# Shaping a minibinder against a bis(5'-adenosyl)-triphosphatase

Proline rings offer a binder nonpolar surface but no side-chain hydrogen bonds, while arginines offer both a positive charge and a long hydrocarbon stem. The site considered here mixes the two, so a binder must reconcile close nonpolar packing with charged neighbors. It belongs to a bis(5'-adenosyl)-triphosphatase from core chlorophytes, and the binder is a 63-residue miniprotein.

Target sequence: MIRTSAHPCTFNVASQDRSFGPWTVHGSEVFCESDLSYAFVNLKPVVPGHVLVSSKRVVPRFLDLSDEESTDLWRLAKRVAGVMEQHCGVSALTLVIQDGADAGQTVPHVHVHVLPRRKGDFEENDQVYDAIDAASQDQAAALRSHAEHHDKDVHVDAKTSEERVPRSAEDMAAEARKLRPLFG

Starting binder: MKPNYKESELTPEQLKEFDKEAYLIWYNFLKETPDESPEETKKKREREAEKEVQEAFERILNK

Backbone model:
Amino acid sequence: MIRTSAHPCTFNVASQDRSFGPWTVHGSEVFCESDLSYAFVNLKPVVPGHVLVSSKRVVPRFLDLSDEESTDLWRLAKRVAGVMEQHCGVSALTLVIQDGADAGQTVPHVHVHVLPRRKGDFEENDQVYDAIDAASQDQAAALRSHAEHHDKDVHVDAKTSEERVPRSAEDMAAEARKLRPLFG
Amino acid sequence: MKPNYKESELTPEQLKEFDKEAYLIWYNFLKETPDESPEETKKKREREAEKEVQEAFERILNK
């Protein structure tokens, strides 16, 4: 008797778009999922390998997740973090949820930031949190602009400031393609 | 009614204020519009939220 060990879900992870707050994450940006969560590449990474893990259900606050959802979220975040540590060749990680506007949440949907950390990546270690805040603000602005226009003219507006320029969809898809096999 | 604003018109200080107001508008939209809501209801409320965001932008720009 031959048992198939193929996981069609891994092959299909890129075929379905996901919700991120009121906005959409394209399936090509998703590289891993669990029963209740998914992992995707970052529009504005703060360090190489800065990725996100979000609940599938659109829930703004961590405290409003069910126990099953919160457990699943952190299990996937831990799995993702382990792979990213090896993939990026680092030996340290920052994992953080900004839960609520006063904590710096800019997209109203629970997500874990996973950052591979390297000696000297910031002059002072606490500067990483300021960088996450700034990148989160830029991400939210980019998402509002895409929903607002529904076209590719966002690239034209991206020349107002380098710090406000998100990565292209092509760059994000390429990163997700490289990461996807690592979870297979 | 179409949203018609460009965030690049705001100063950094105005943009911080707009970011907070836009967050609250979308937070309330999500809280009041569960994922299982009828599609037409979700679309209607989304358009209403976009209008609120437009109005917040205009108010902040004109301060």

Every structure and binding outcome below is computed, not measured.

At the outset, the binder's first helix lies across the site. Binder Y23, W26, Y27, F29 and L30 cover a patch that includes target P22, W23, V58, P60 and P108, while binder E7 and D19 form salt bridges with target R144. Each trial makes one change to the current lead, the best design so far.

## Trial 1: A22D

Binder A22, in the first helix, rests against target R144. Predicted binding after A22D is worse than that of the current lead, so alanine stays. The aspartate forms a salt bridge with R144 and binder L15 gains contact with target R164, but binder F29 loses target P22. The larger side chain may disturb how the helix sits.

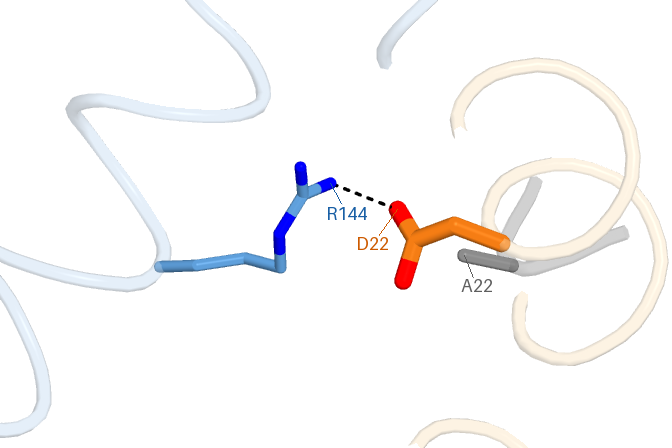
A22D beside target R144, with the old side chain in gray, the new one in orange and target residues in blue. The close-ups each come from a single predicted structure, whose polar contacts are dashed; the text goes by what most predictions agree on, which may be fewer bonds.

## Trial 2: F18E

Binder F18, in the same helix, only grazes target R144. The F18E change severely compromises predicted affinity and is dropped. The variant cannot be placed on the target with confidence. Since the ring contributes little direct contact, it may instead support the binder's own fold, a job poorly suited to charged glutamate.

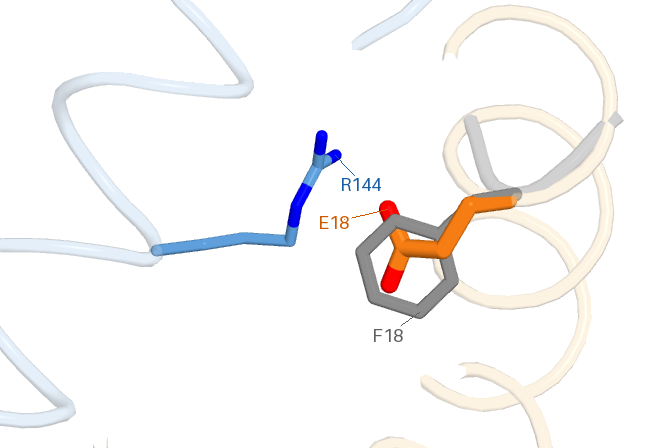
F18E near target R144, with the variant superimposed on the earlier design's pose.

## Trial 3: E7W

Binder E7, in the opening loop, touches target A141 and pairs with R144. With E7W, the binder is expected to bind less strongly, and glutamate is retained. Tryptophan lies against both target residues, and binder Y23 gains target V107, but the salt bridge disappears. Nonpolar contact apparently cannot replace the charge pair here.

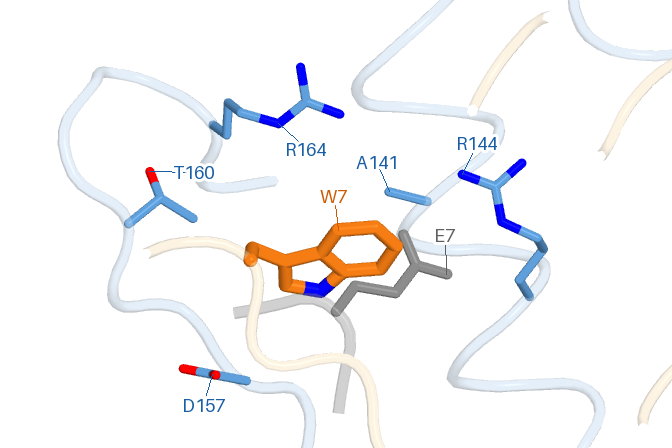
E7W among target A141, R144, D157, T160 and R164.

## Trial 4: L15K

Binder L15, in the first helix, makes only glancing contact with target R164. Modelled binding after L15K is better than that of the current lead, and the change is carried forward. The lysine sits near target R144, a like charge, while binder Y23 gains target V107. These contacts do not readily explain the gain, though an exposed position may simply suit a polar residue.

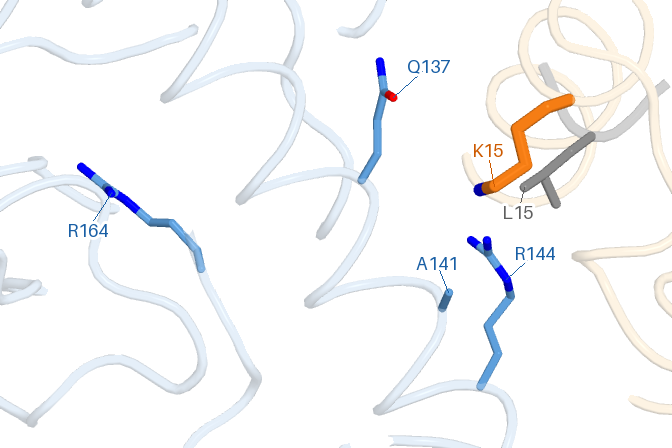
L15K with target Q137, A141, R144 and R164.

## Trial 5: F18H

Binder F18 still lies at the fringe of target R144. The F18H change sharply reduces predicted affinity and is discarded. Histidine makes no lasting target contact, and the binder shifts. Binder Y5, E7 and D19 pick up target A141, D138 and T106, respectively, but both E7 and D19 lose their salt bridges to R144. Like glutamate, histidine may be too polar to provide phenylalanine's structural support.

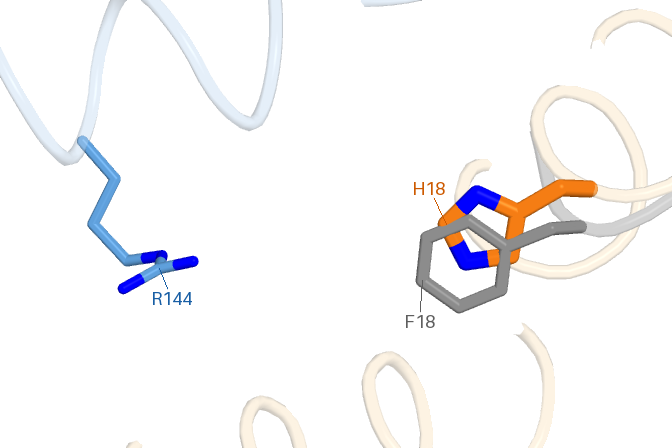
F18H near target R144.

## Trial 6: E46K

Binder E46, in the second helix, has no consistent partner on the target. With E46K, the binder is predicted to bind more strongly, and this variant becomes the current lead. The lysine donates a hydrogen bond to the backbone of target P22, which glutamate's carboxylate cannot do. That bond plausibly outweighs the loss of binder K20's salt bridge to target D102 and binder Y23's contact with target V107.

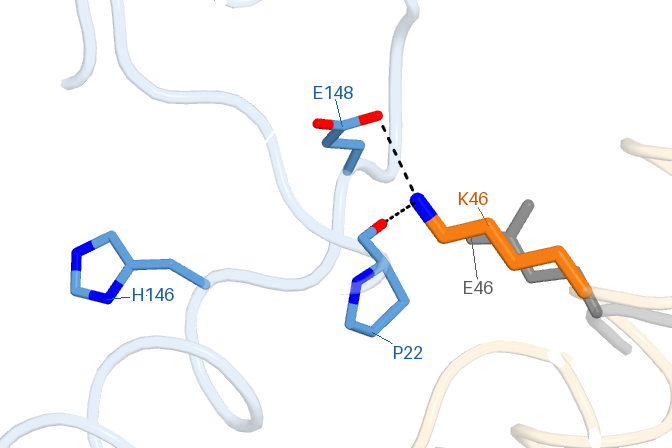
E46K with target P22, H146 and E148.

## Trial 7: A22D

Binder A22 still rests against target R144, now in a design carrying K15 and K46. Computed binding after A22D is far worse than that of the current lead, so alanine remains. The salt bridge to R144 forms again, but the binder moves: its K15 leaves the vicinity of R144 and its L30 loses target P22. A locally attractive pair seems to come at the expense of the overall fit.

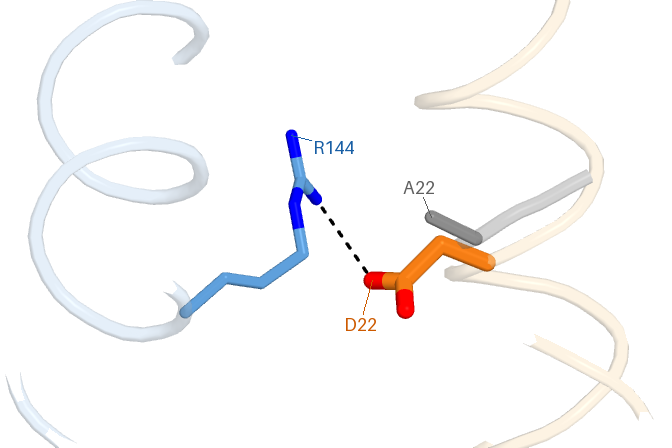
A22D beside target R144.

## Trial 8: K31R

Binder K31, late in the first helix, brushes target P60 and D64. The K31R change leaves predicted affinity about the same and is not adopted. Arginine preserves the positive charge but finds no stable target contact, suggesting that this position contributes little in the current lead.

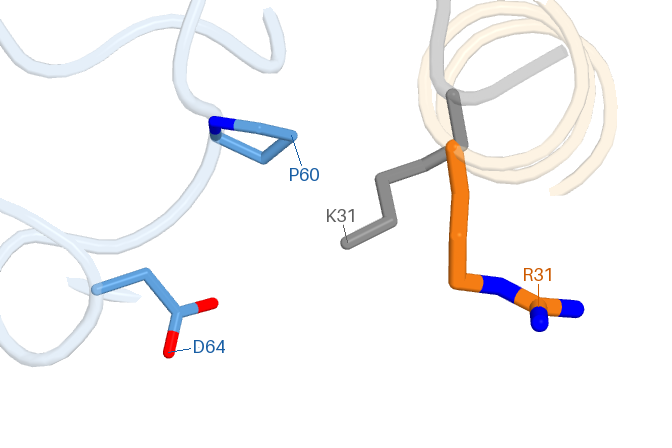
K31R near target P60 and D64.

## Trial 9: A22N

The methyl group of binder A22 lies against target R144. With A22N, the binder is expected to bind much less strongly, and the change is rejected. Asparagine keeps the contact without forming a salt bridge. Because it is neutral and close to aspartate in size, bulk or polarity looks a likelier problem here than negative charge.

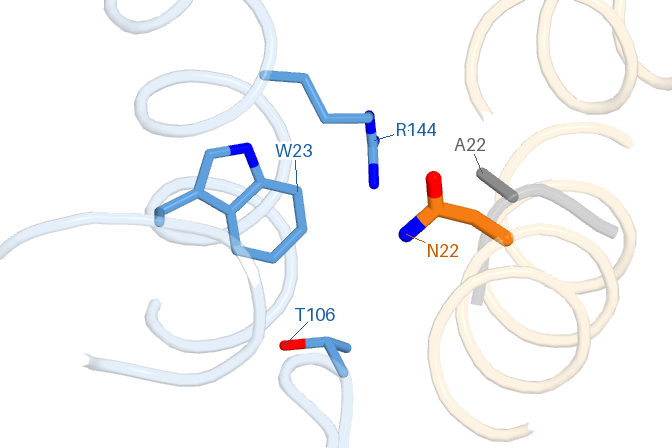
A22N with target W23, T106 and R144.

## Trial 10: A22W

Here binder A22, the small neighbor of target R144, becomes a large aromatic residue. Predicted binding after A22W is far worse than that of the current lead, which stands. No reliable bound arrangement emerges. Acidic, neutral polar and aromatic replacements all exceed alanine in size, so limited room is the simplest shared explanation.

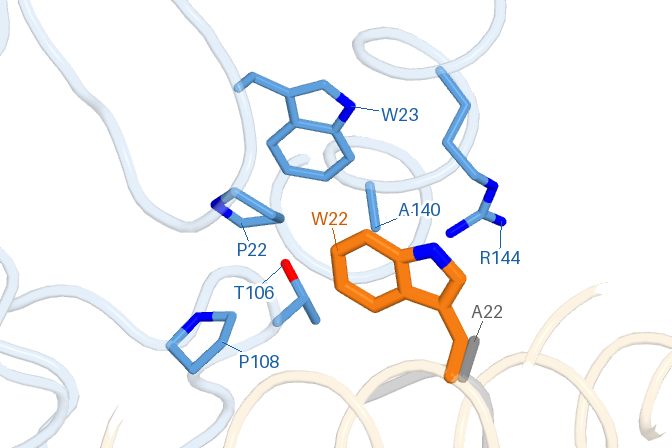
A22W among target P22, W23, T106, P108, A140 and R144.

## Trial 11: P3N

Binder P3, in the opening loop, holds no persistent target contact in the current lead. The P3N change spares predicted affinity without improving it, so proline stays. Asparagine only skims target E148, probably too lightly to matter.

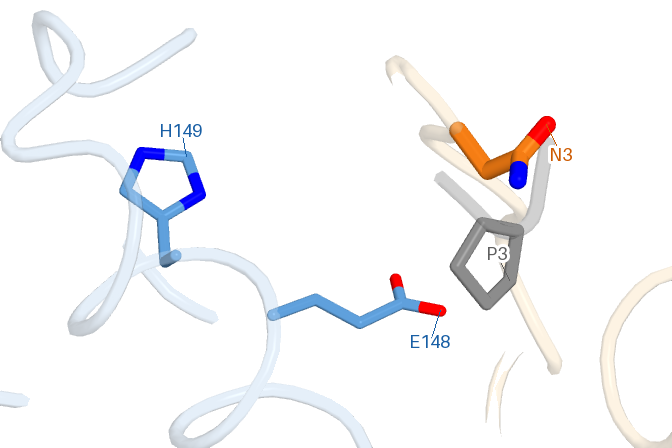
P3N near target E148 and H149.

## Trial 12: W26L

Binder W26, in the first helix, presses against target P22 and W23. With W26L, the binder is predicted to bind less strongly, and tryptophan is kept. Leucine reaches the same partners, and binder K46 adds contact with P22. A broad, flat indole probably covers these target rings more fully than a branched side chain can.

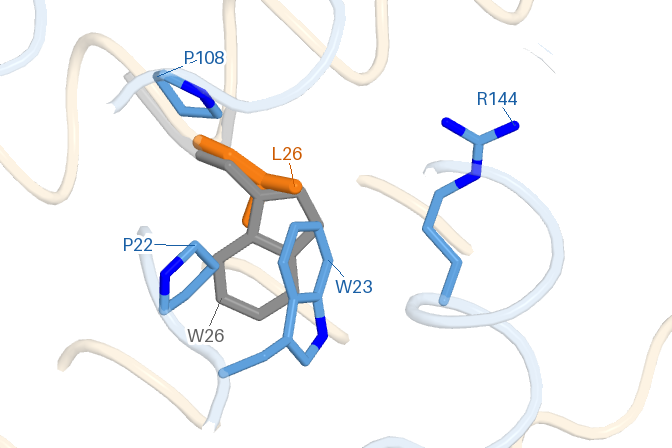
W26L with target P22, W23, P108 and R144.

## Trial 13: L30V

Binder L30, farther along that helix, meets target G21, P22, V58 and P108. Modelled binding after L30V is better than that of the current lead, and valine is carried forward. It gives up P22, keeps the other partners and gains target P60. Binder D19, W26 and K31 also gain contact with target Q137, P108 and P60, respectively. The shorter side chain may let the whole helix settle closer.

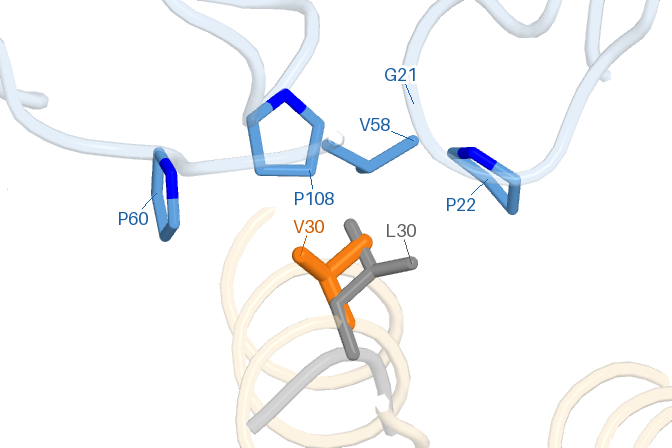
L30V among target G21, P22, V58, P60 and P108.

## Trial 14: Y27P

Binder Y27, within the first helix, lies against target P60 and P108. The Y27P change greatly weakens predicted affinity and is set aside. The variant has no dependable position on the target. Proline both removes the aromatic ring and lacks the backbone NH needed for helical hydrogen bonding, and either could be responsible.

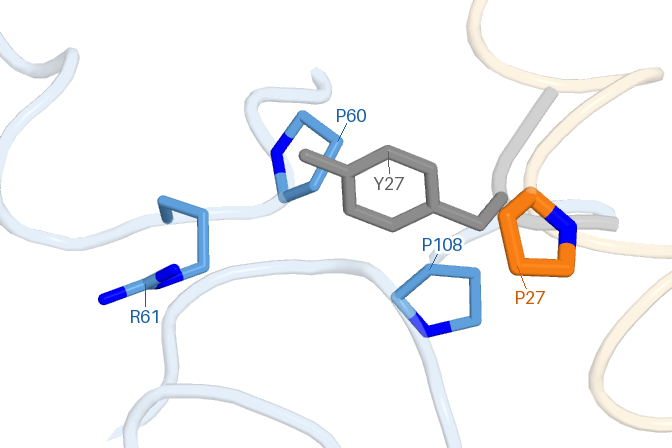
Y27P with target P60, R61 and P108.

## Trial 15: M1L

Binder M1, at the start of the chain, lightly touches target H146. With M1L, the binder is expected to bind about as strongly, and the current lead is unchanged. Leucine makes no sustained contact, and binder P3 loses its contact with target S145. Neither interaction appears to contribute much.

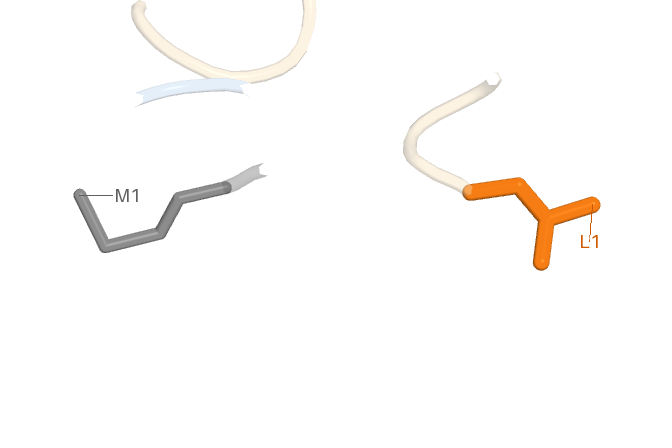
M1L, with the old binder superimposed on the new pose and no target residue near enough to draw.

## Trial 16: P3K

In the current lead, binder P3 rests on target S145. Predicted binding after P3K is on par with that of the current lead, so the change is not kept. Lysine lies along target R144 and hydrogen-bonds to its backbone. As with asparagine, the new contact brings no clear benefit, perhaps because this end of the chain is mobile.

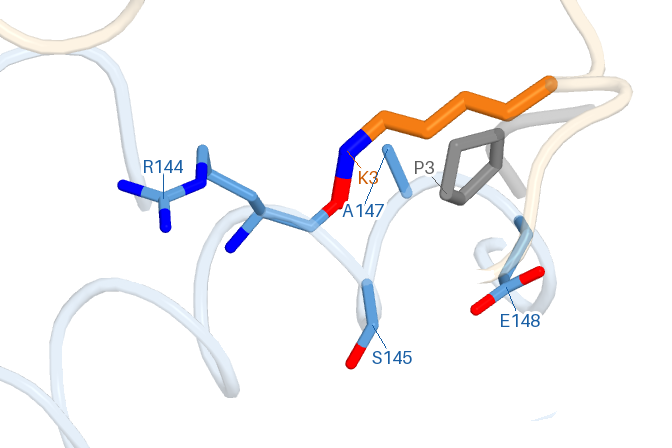
P3K with target R144, S145, A147 and E148.

## What the target wants from a binder

The best design combines L15K, E46K and L30V. It is predicted to bind far better than the starting binder, and its interface is modelled with confidence.

Final binder: MKPNYKESELTPEQKKEFDKEAYLIWYNFVKETPDESPEETKKKRKREAEKEVQEAFERILNK

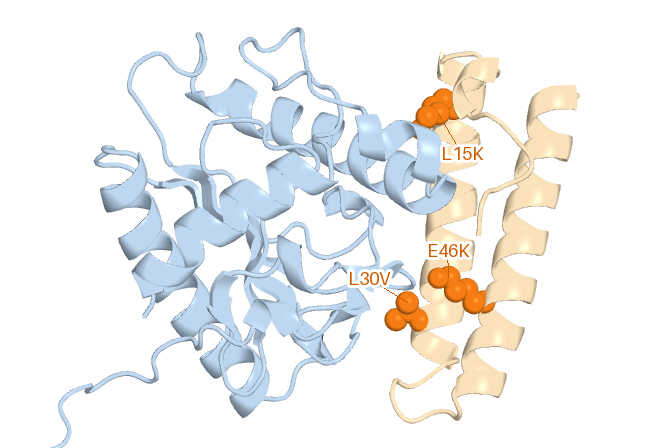
The whole final complex, with the target in pale blue, the binder in pale orange and side chains that differ from the start as orange spheres.

The predictions favor a helix that presents aromatic residues to the target's proline-rich patch. Binder W26 covers target P22, W23 and P108, binder Y27 meets target P60 and P108, and compact V30 suits the neighboring space better than leucine. Binder Y23 lies against target A101, T106 and P108 and hydrogen-bonds to Q105, while binder F29 touches target P22, though no trial varies either.

Around this patch, the modelled interface uses polar anchors. Acidic binder E7 and D19 pair with target R144, and binder K46 donates a hydrogen bond to the backbone of target P22. Binder K31 pairs with target D64, and binder D35 bonds to the backbone of target V58, although their worth in the final design is untested. Lysine is preferred to leucine at binder position 15 for reasons that remain unclear, and positions 1 and 3 tolerate the replacements tried.

The predictions argue against enlarging binder A22, even to gain a salt bridge, and against polar replacements for F18, despite its slight target contact. They also disfavor trading the charge of E7 for bulk, shrinking W26 to leucine, or placing proline at position 27.